The target is the chemotaxis phosphatase CheX from Anaerosporobacter.

Target sequence: MNQLTLDVGELFINIYKEVTAYLSCVELKDVLPFEVEGDCISGRIETKPDAPYDLVLFCCMSQELAKQIVNDMSNGNVSSQEDIIIYIKEYINIASGRAVSTINNHIGKSARFCIPEVQNGKLDIGATDRYESYASVFFRSEYGEMILKVAYTINCCLKLTDRV

Starting nanobody, numbered sequentially along its chain: QVQLVESGGGLVQPGGSLRLSCVASGFTPEKFSSNLVGWFRQAPGKEREGLSLISLSSSGSTSYSDSVKGRFTISRDNAKNTVYLQMNSLKPEDTAVYYCVAIRDTLRGTDIYWGQGTQVTVSS

Predicted complex (target, then binder):
Amino acid sequence: MNQLTLDVGELFINIYKEVTAYLSCVELKDVLPFEVEGDCISGRIETKPDAPYDLVLFCCMSQELAKQIVNDMSNGNVSSQEDIIIYIKEYINIASGRAVSTINNHIGKSARFCIPEVQNGKLDIGATDRYESYASVFFRSEYGEMILKVAYTINCCLKLTDRV
Amino acid sequence: QVQLVESGGGLVQPGGSLRLSCVASGFTPEKFSSNLVGWFRQAPGKEREGLSLISLSSSGSTSYSDSVKGRFTISRDNAKNTVYLQMNSLKPEDTAVYYCVAIRDTLRGTDIYWGQGTQVTVSS
């Protein structure tokens, strides 16, 4: 990416592909938008209240995909849904933390995340009126689907690019 | 409510060109939504394949599948609420029903709307 622009959607695509391949044997493929069907596990991670910019990520993935990622991360040593939630928190923290690290380096600011929130089913989106920009990323894999939805306000030279 | 009216299909010889049109209306502006319009196709016996999308935002960002990149061009005319697909260097394997697709993507969910389709036939 050049110094004057940052495509937030492309950043999250590349980082989630890389982190997922590093932590598991799952290959994520970015695809055109689709509607979510079936049961999911959802996560939310957002920048701390005192951060120099605002960003929130929502992650929704099929239960089978989540279980496969966790099975690979834990080397087969996780069997409870409670432990799956803990590992998905760590997965989201690692991937999204790397994305924020890249943003920080690009704009010269130092935002950090709160602890992720993860649960079975969909999360309450909450209030979104404080964000200026939005990106969505859609993935498919052998084990199921994942969607990332990112809302952000970054007061600098970043250019907004619609994810298509 | 989103409404899609496509036109411009027909019969064309290999190597020829065709322009599809889609009048897309009924989008409500929202700060945290993406409104995308584009084209999918379905050949007989095959699954639907995404071809190209254009954002209705001021950026006008576009994307293309590898199968049509370089041959097809998506564009829009906001005054007419119309999105176009210019298809050049057509091949027999481009024969399909072409659907205009509108996507309203928000933090809360993704809604996909399909047109009724227009037939494109590429044959000698």

All structures and binding changes here come from computational assessment of predicted interfaces, not from measurement.

## Variant 1: position 106

The starting nanobody is our working design, the one each variant is built on and compared with. Here its CDR3 threonine 106, whose backbone hydrogen-bonds to target Tyr134 and Lys149, is mutated to isoleucine. The predicted effect on binding is unfavorable. The complex cannot be modelled confidently, so the new contacts are unknown. A wholly nonpolar branched side chain may suit this stretch of loop poorly.

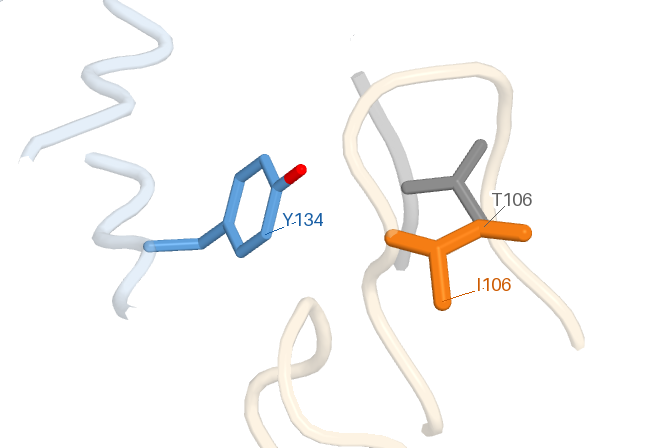
Threonine 106 to isoleucine beside target Tyr134, with the old side chain gray, the new one orange and target residues blue. Only one of the repeated predictions is pictured each time, with dashes for its possible hydrogen bonds; a bond that most other predictions lack is treated as absent in the text.

## Variant 2: position 34

Serine 34 to phenylalanine enlarges a CDR1 residue that only grazes target Tyr134. For this mutation, the computed verdict is unfavorable. No reliable binding arrangement emerges, perhaps because the space around the serine cannot hold a ring.

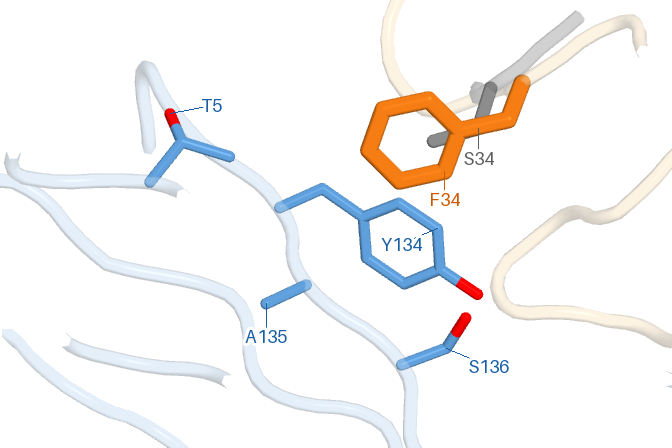
Serine 34 to phenylalanine, with target Thr5, Tyr134, Ala135 and Ser136.

## Variant 3: position 55

Serine 55 to alanine alters a CDR2 residue that rests against target Asp162 and hydrogen-bonds to it. The mutation is predicted to destabilize the complex. The nanobody's placement becomes uncertain, but the likely cost is the hydroxyl, a good partner for a carboxylate.

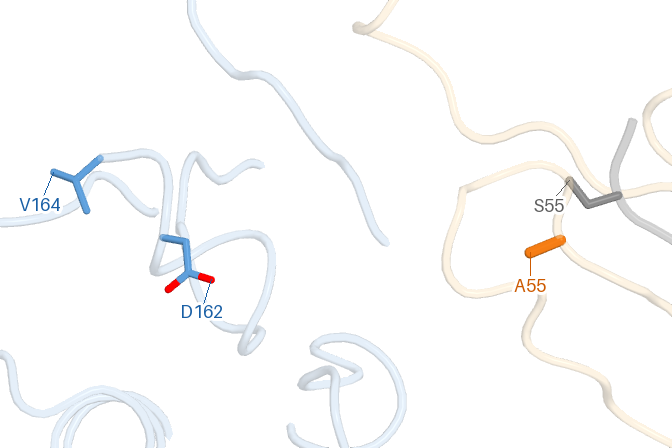
Serine 55 to alanine, with target Asp162 and Val164.

## Variant 4: position 103

Isoleucine 103 to methionine changes a CDR3 side chain lying against target Pro33. Our calculations indicate that this disfavors complex formation. They give no dependable geometry, though flexible methionine may cover the proline ring less snugly than branched isoleucine.

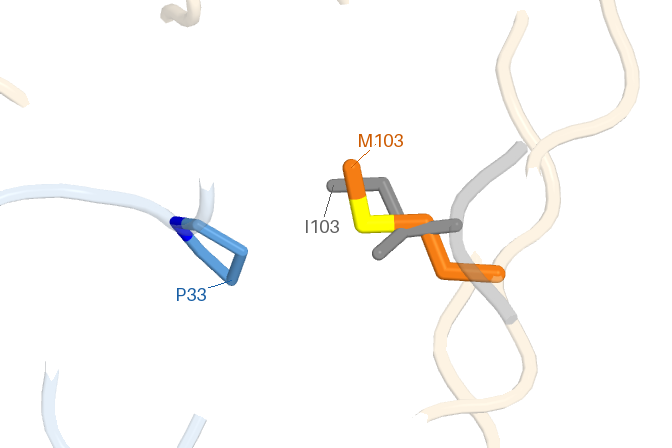
Isoleucine 103 to methionine, with target Pro33.

## Variant 5: position 107

Leucine 107 to tyrosine replaces a CDR3 residue nestled among target Phe58, Ile125, Thr128, Tyr134, Lys149 and Ala151. Our model estimates that binding diminishes. It cannot place the variant with confidence; plausibly, tyrosine is too bulky for this largely hydrophobic pocket.

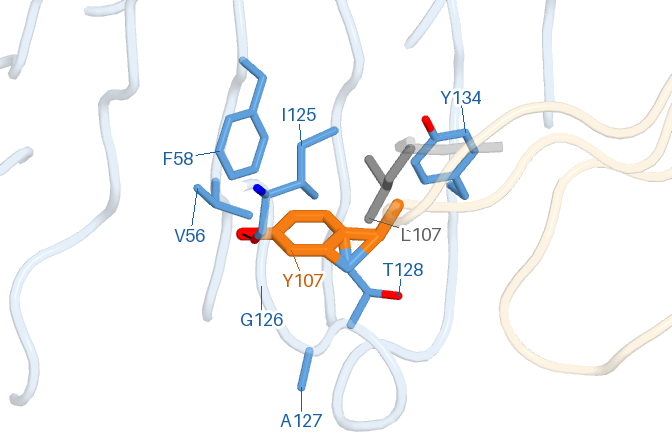
Leucine 107 to tyrosine, with target residues including Phe58, Ile125, Thr128 and Tyr134.

## Variant 6: position 61

Serine 61 to threonine adds a methyl group to a CDR2 residue in glancing contact with target Asp162 and Val164. Essentially no effect on binding is predicted. The threonine does settle against Val164, but so small a contact apparently adds little, and the working design keeps serine.

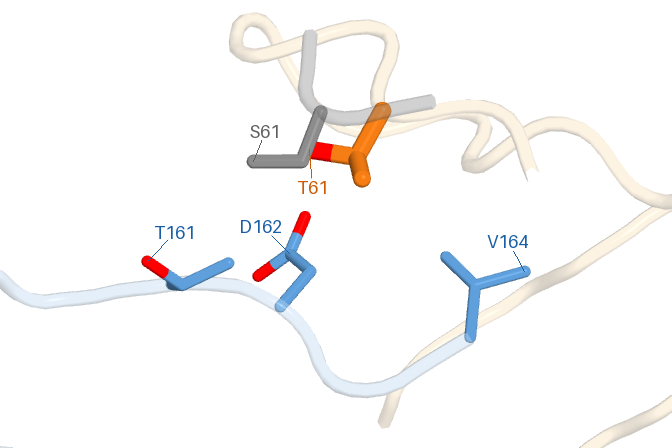
Serine 61 to threonine, with target Thr161, Asp162 and Val164.

## Variant 7: position 112

Isoleucine 112 to valine shortens a CDR3 residue that touches target Phe34 and Glu35 and hydrogen-bonds to Glu35 through its own backbone. The modelled verdict on binding is unfavorable. Without a trustworthy structure, we can only infer that valine covers too little of this surface.

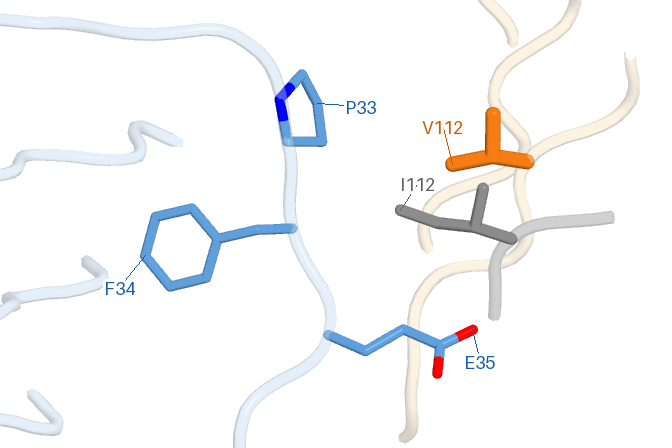
Isoleucine 112 to valine, with target Pro33, Phe34 and Glu35.

## Variant 8: position 105

This variant mutates CDR3 aspartate 105 to histidine. The aspartate hydrogen-bonds to target Tyr134 and Ser136, lies against Tyr134 and Phe138, and forms a salt bridge with Lys149. The computed outcome is a less stable complex. Histidine's contacts are unresolved, but giving up the negative charge probably breaks the salt bridge and disturbs the surrounding hydrogen bonds.

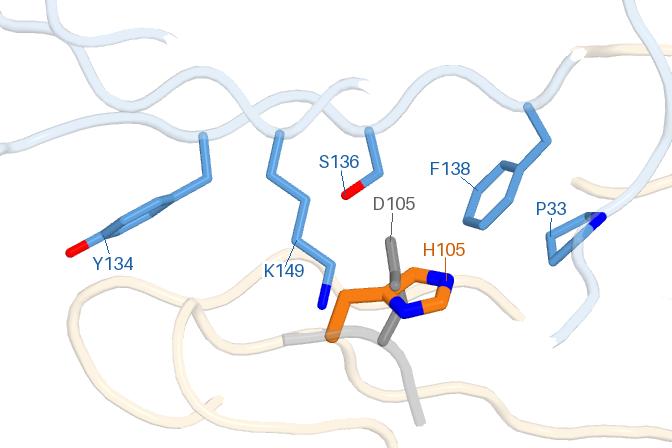
Aspartate 105 to histidine, with target Pro33, Tyr134, Ser136, Phe138 and Lys149.

## Variant 9: position 32

Phenylalanine 32 to leucine replaces a CDR1 ring that leans on target Thr128, Asp129, Tyr131 and Glu132. Our calculations indicate that this strongly favors complex formation, and the variant becomes the working design.

Leucine gives up target Asp129, keeps the other contacts and reaches strand residues Ser133 and Tyr134. Binder Ser34 now also meets Tyr134. Meanwhile, binder Leu107 loses target Thr128 and Ala151, and binder Arg108 leaves target Ile125. The smaller side chain probably lets CDR1 sit closer to the strand, outweighing those losses.

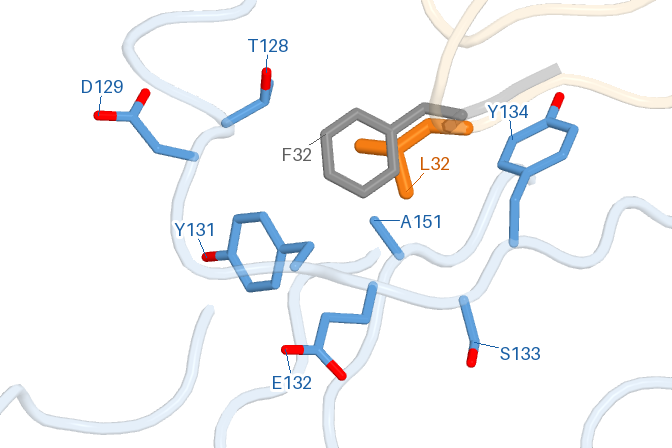
Phenylalanine 32 to leucine, with target residues including Thr128, Tyr131, Glu132, Ser133 and Tyr134.

## Variant 10: position 107

Leucine 107 to phenylalanine changes the CDR3 residue that now contacts target Phe58, Ile125, Tyr134 and Lys149. Our model estimates weaker binding, so leucine stays.

The ring keeps those neighbors and adds target Val150 and Ala151, but the backbone of binder Gly109 loses its hydrogen bond to Lys149. Since tyrosine also fares poorly, aromatic bulk here may displace the loop. More contact need not mean a better fit.

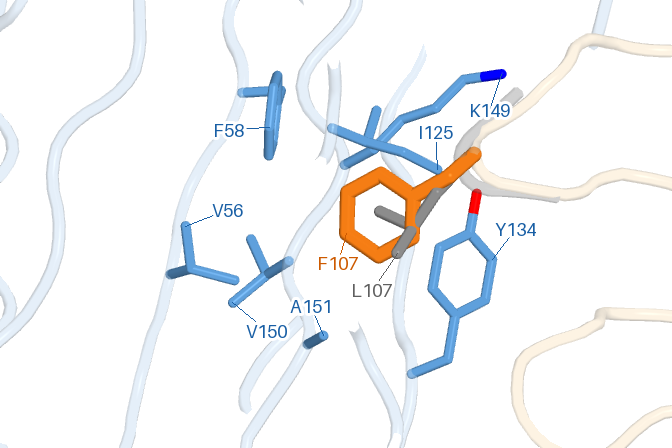
Leucine 107 to phenylalanine, with target residues including Phe58, Ile125, Lys149, Val150 and Ala151.

## Variant 11: position 110

Threonine 110 to asparagine alters a CDR3 residue that sits against target Phe138 and hydrogen-bonds to Lys149. The prediction for binding is unfavorable.

Asparagine instead hydrogen-bonds to the backbone of target Phe34 and, through its own backbone, to Glu35. Binder Arg108 regains target Ile125, and binder Asp111 is no longer near the like-charged Glu35. However, binder Gly109 loses its bond to Lys149, and binder Ile112 comes off Phe34. The new interactions seem a poor trade for those around Lys149.

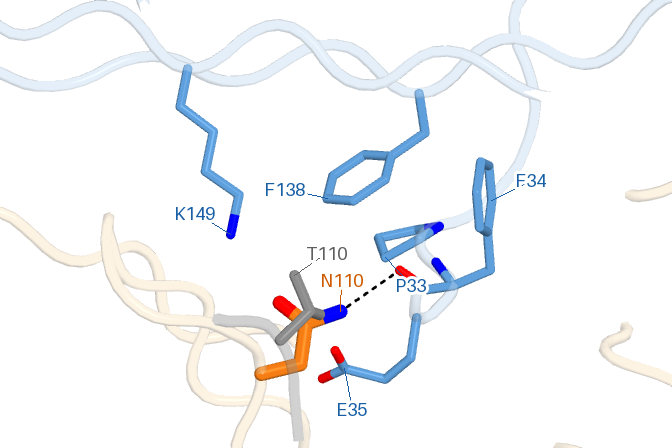
Threonine 110 to asparagine, with target Pro33, Phe34, Glu35, Phe138 and Lys149.

## Variant 12: position 53

Leucine 53 to lysine puts a charge on a CDR2 residue that touches the target's Leu32. The expected outcome is a destabilized complex.

Lysine keeps that contact, binder Phe40 joins it, and binder Arg108 meets target Ile125. Backbone hydrogen bonds are lost from binder Gly109 to target Lys149 and from binder Ile112 to target Glu35. A charge beside a nonpolar patch is probably costly and may shift the interface.

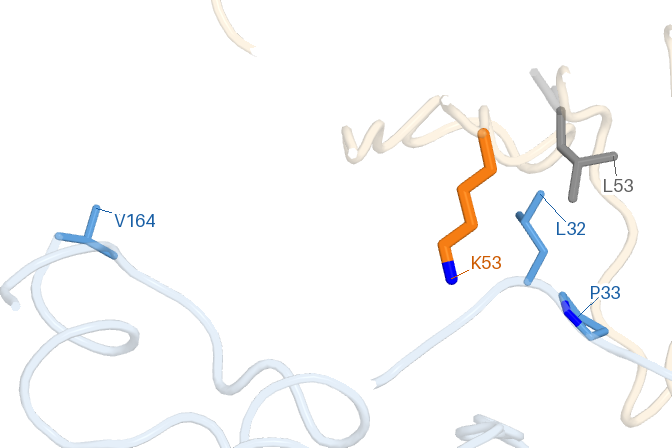
Leucine 53 to lysine, with target Leu32, Pro33 and Val164.

## Variant 13: position 33

Serine 33 to glycine removes the side chain of a CDR1 residue that just brushes target Tyr134. Here the computed verdict is favorable, and Gly33 joins Leu32 in the working design.

Glycine likewise hardly meets Tyr134, while binder Lys31 loses its hydrogen bonds to the backbone of target Asp129 and Tyr131. The contacts do not explain the gain. Glycine may allow a more relaxed loop conformation.

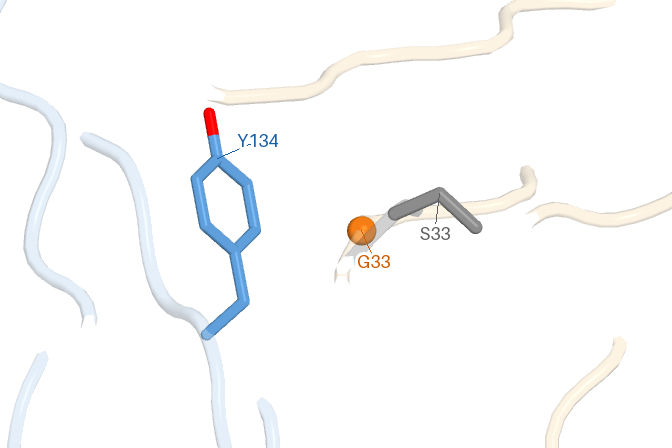
Serine 33 to glycine, with target Tyr134.

## Variant 14: position 112

Isoleucine 112 to phenylalanine enlarges the CDR3 residue lying on target Phe34 and Glu35, with its backbone hydrogen-bonded to Glu35. By our calculations this favors complex formation, and the working design takes up Phe112.

The hydrogen bond goes, but the ring covers target Pro33 as well as Phe34 and Glu35. Binder Lys31 recovers its bond to the backbone of target Tyr131, and binder Leu32 picks up contact with target Thr128 and Ala151. Together with the valine result, this suggests that the patch rewards broader nonpolar coverage.

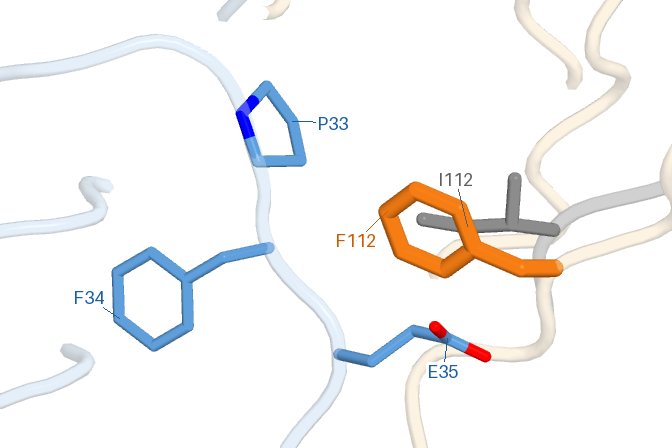
Isoleucine 112 to phenylalanine, with target Pro33, Phe34 and Glu35.

## Variant 15: position 106

Threonine 106 to aspartate adds a charge where the CDR3 backbone hydrogen-bonds to target Tyr134 and Lys149. Our model estimates that binding is about unchanged, and threonine is retained.

Aspartate preserves those bonds. Binder Asp66 gains a salt bridge with target Lys29, while binder Lys31 loses target Tyr131 and binder Leu32 loses target Ala151. These shifts may cancel. Given the isoleucine result, the position seems more tolerant of polar side chains.

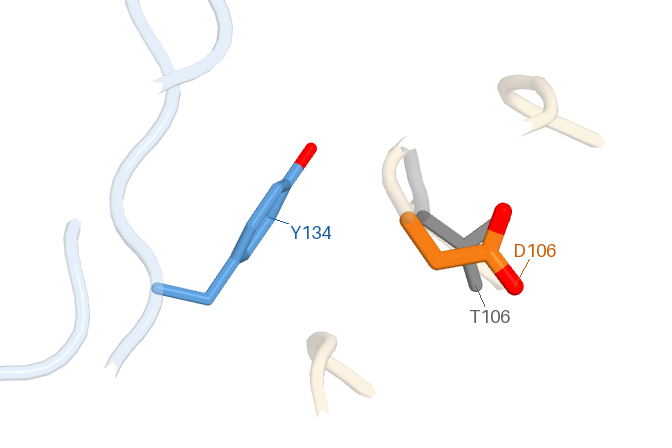
Threonine 106 to aspartate, with target Tyr134.

## The overall best design

The best design combines phenylalanine 32 to leucine, serine 33 to glycine and isoleucine 112 to phenylalanine. It is predicted to bind far better than the start, with a confidently modelled interface.

Final sequence: QVQLVESGGGLVQPGGSLRLSCVASGFTPEKLGSNLVGWFRQAPGKEREGLSLISLSSSGSTSYSDSVKGRFTISRDNAKNTVYLQMNSLKPEDTAVYYCVAIRDTLRGTDFYWGQGTQVTVSS

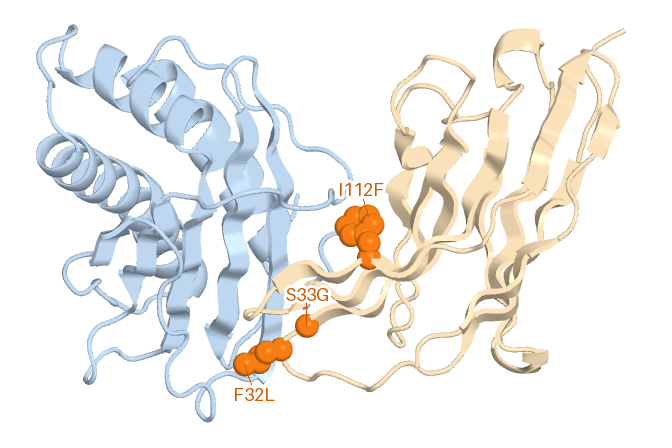
The final complex, with the target pale blue, the binder pale orange and side chains that differ from the start as orange spheres.

The predictions favor a CDR3 that pairs polar anchoring with well-sized nonpolar groups. Binder Asp105, Thr110 and the backbones of Thr106 and Gly109 all engage target Lys149. Leucine suits position 107, in the pocket by target Phe58, while binder Ile103 and an aromatic ring at 112 cover the target loop from Pro33 to Glu35. In CDR1, the predictions prefer leucine at 32, against the target strand, followed by glycine. In CDR2, they prefer nonpolar Leu53 and a hydroxyl at 55 for target Asp162.

They disfavor aromatic rings at binder positions 32, 34 and 107, lysine at 53, methionine at 103, isoleucine at 106 and a shorter side chain at 112, along with mutations at 105 or 110 that give up the hold on target Lys149.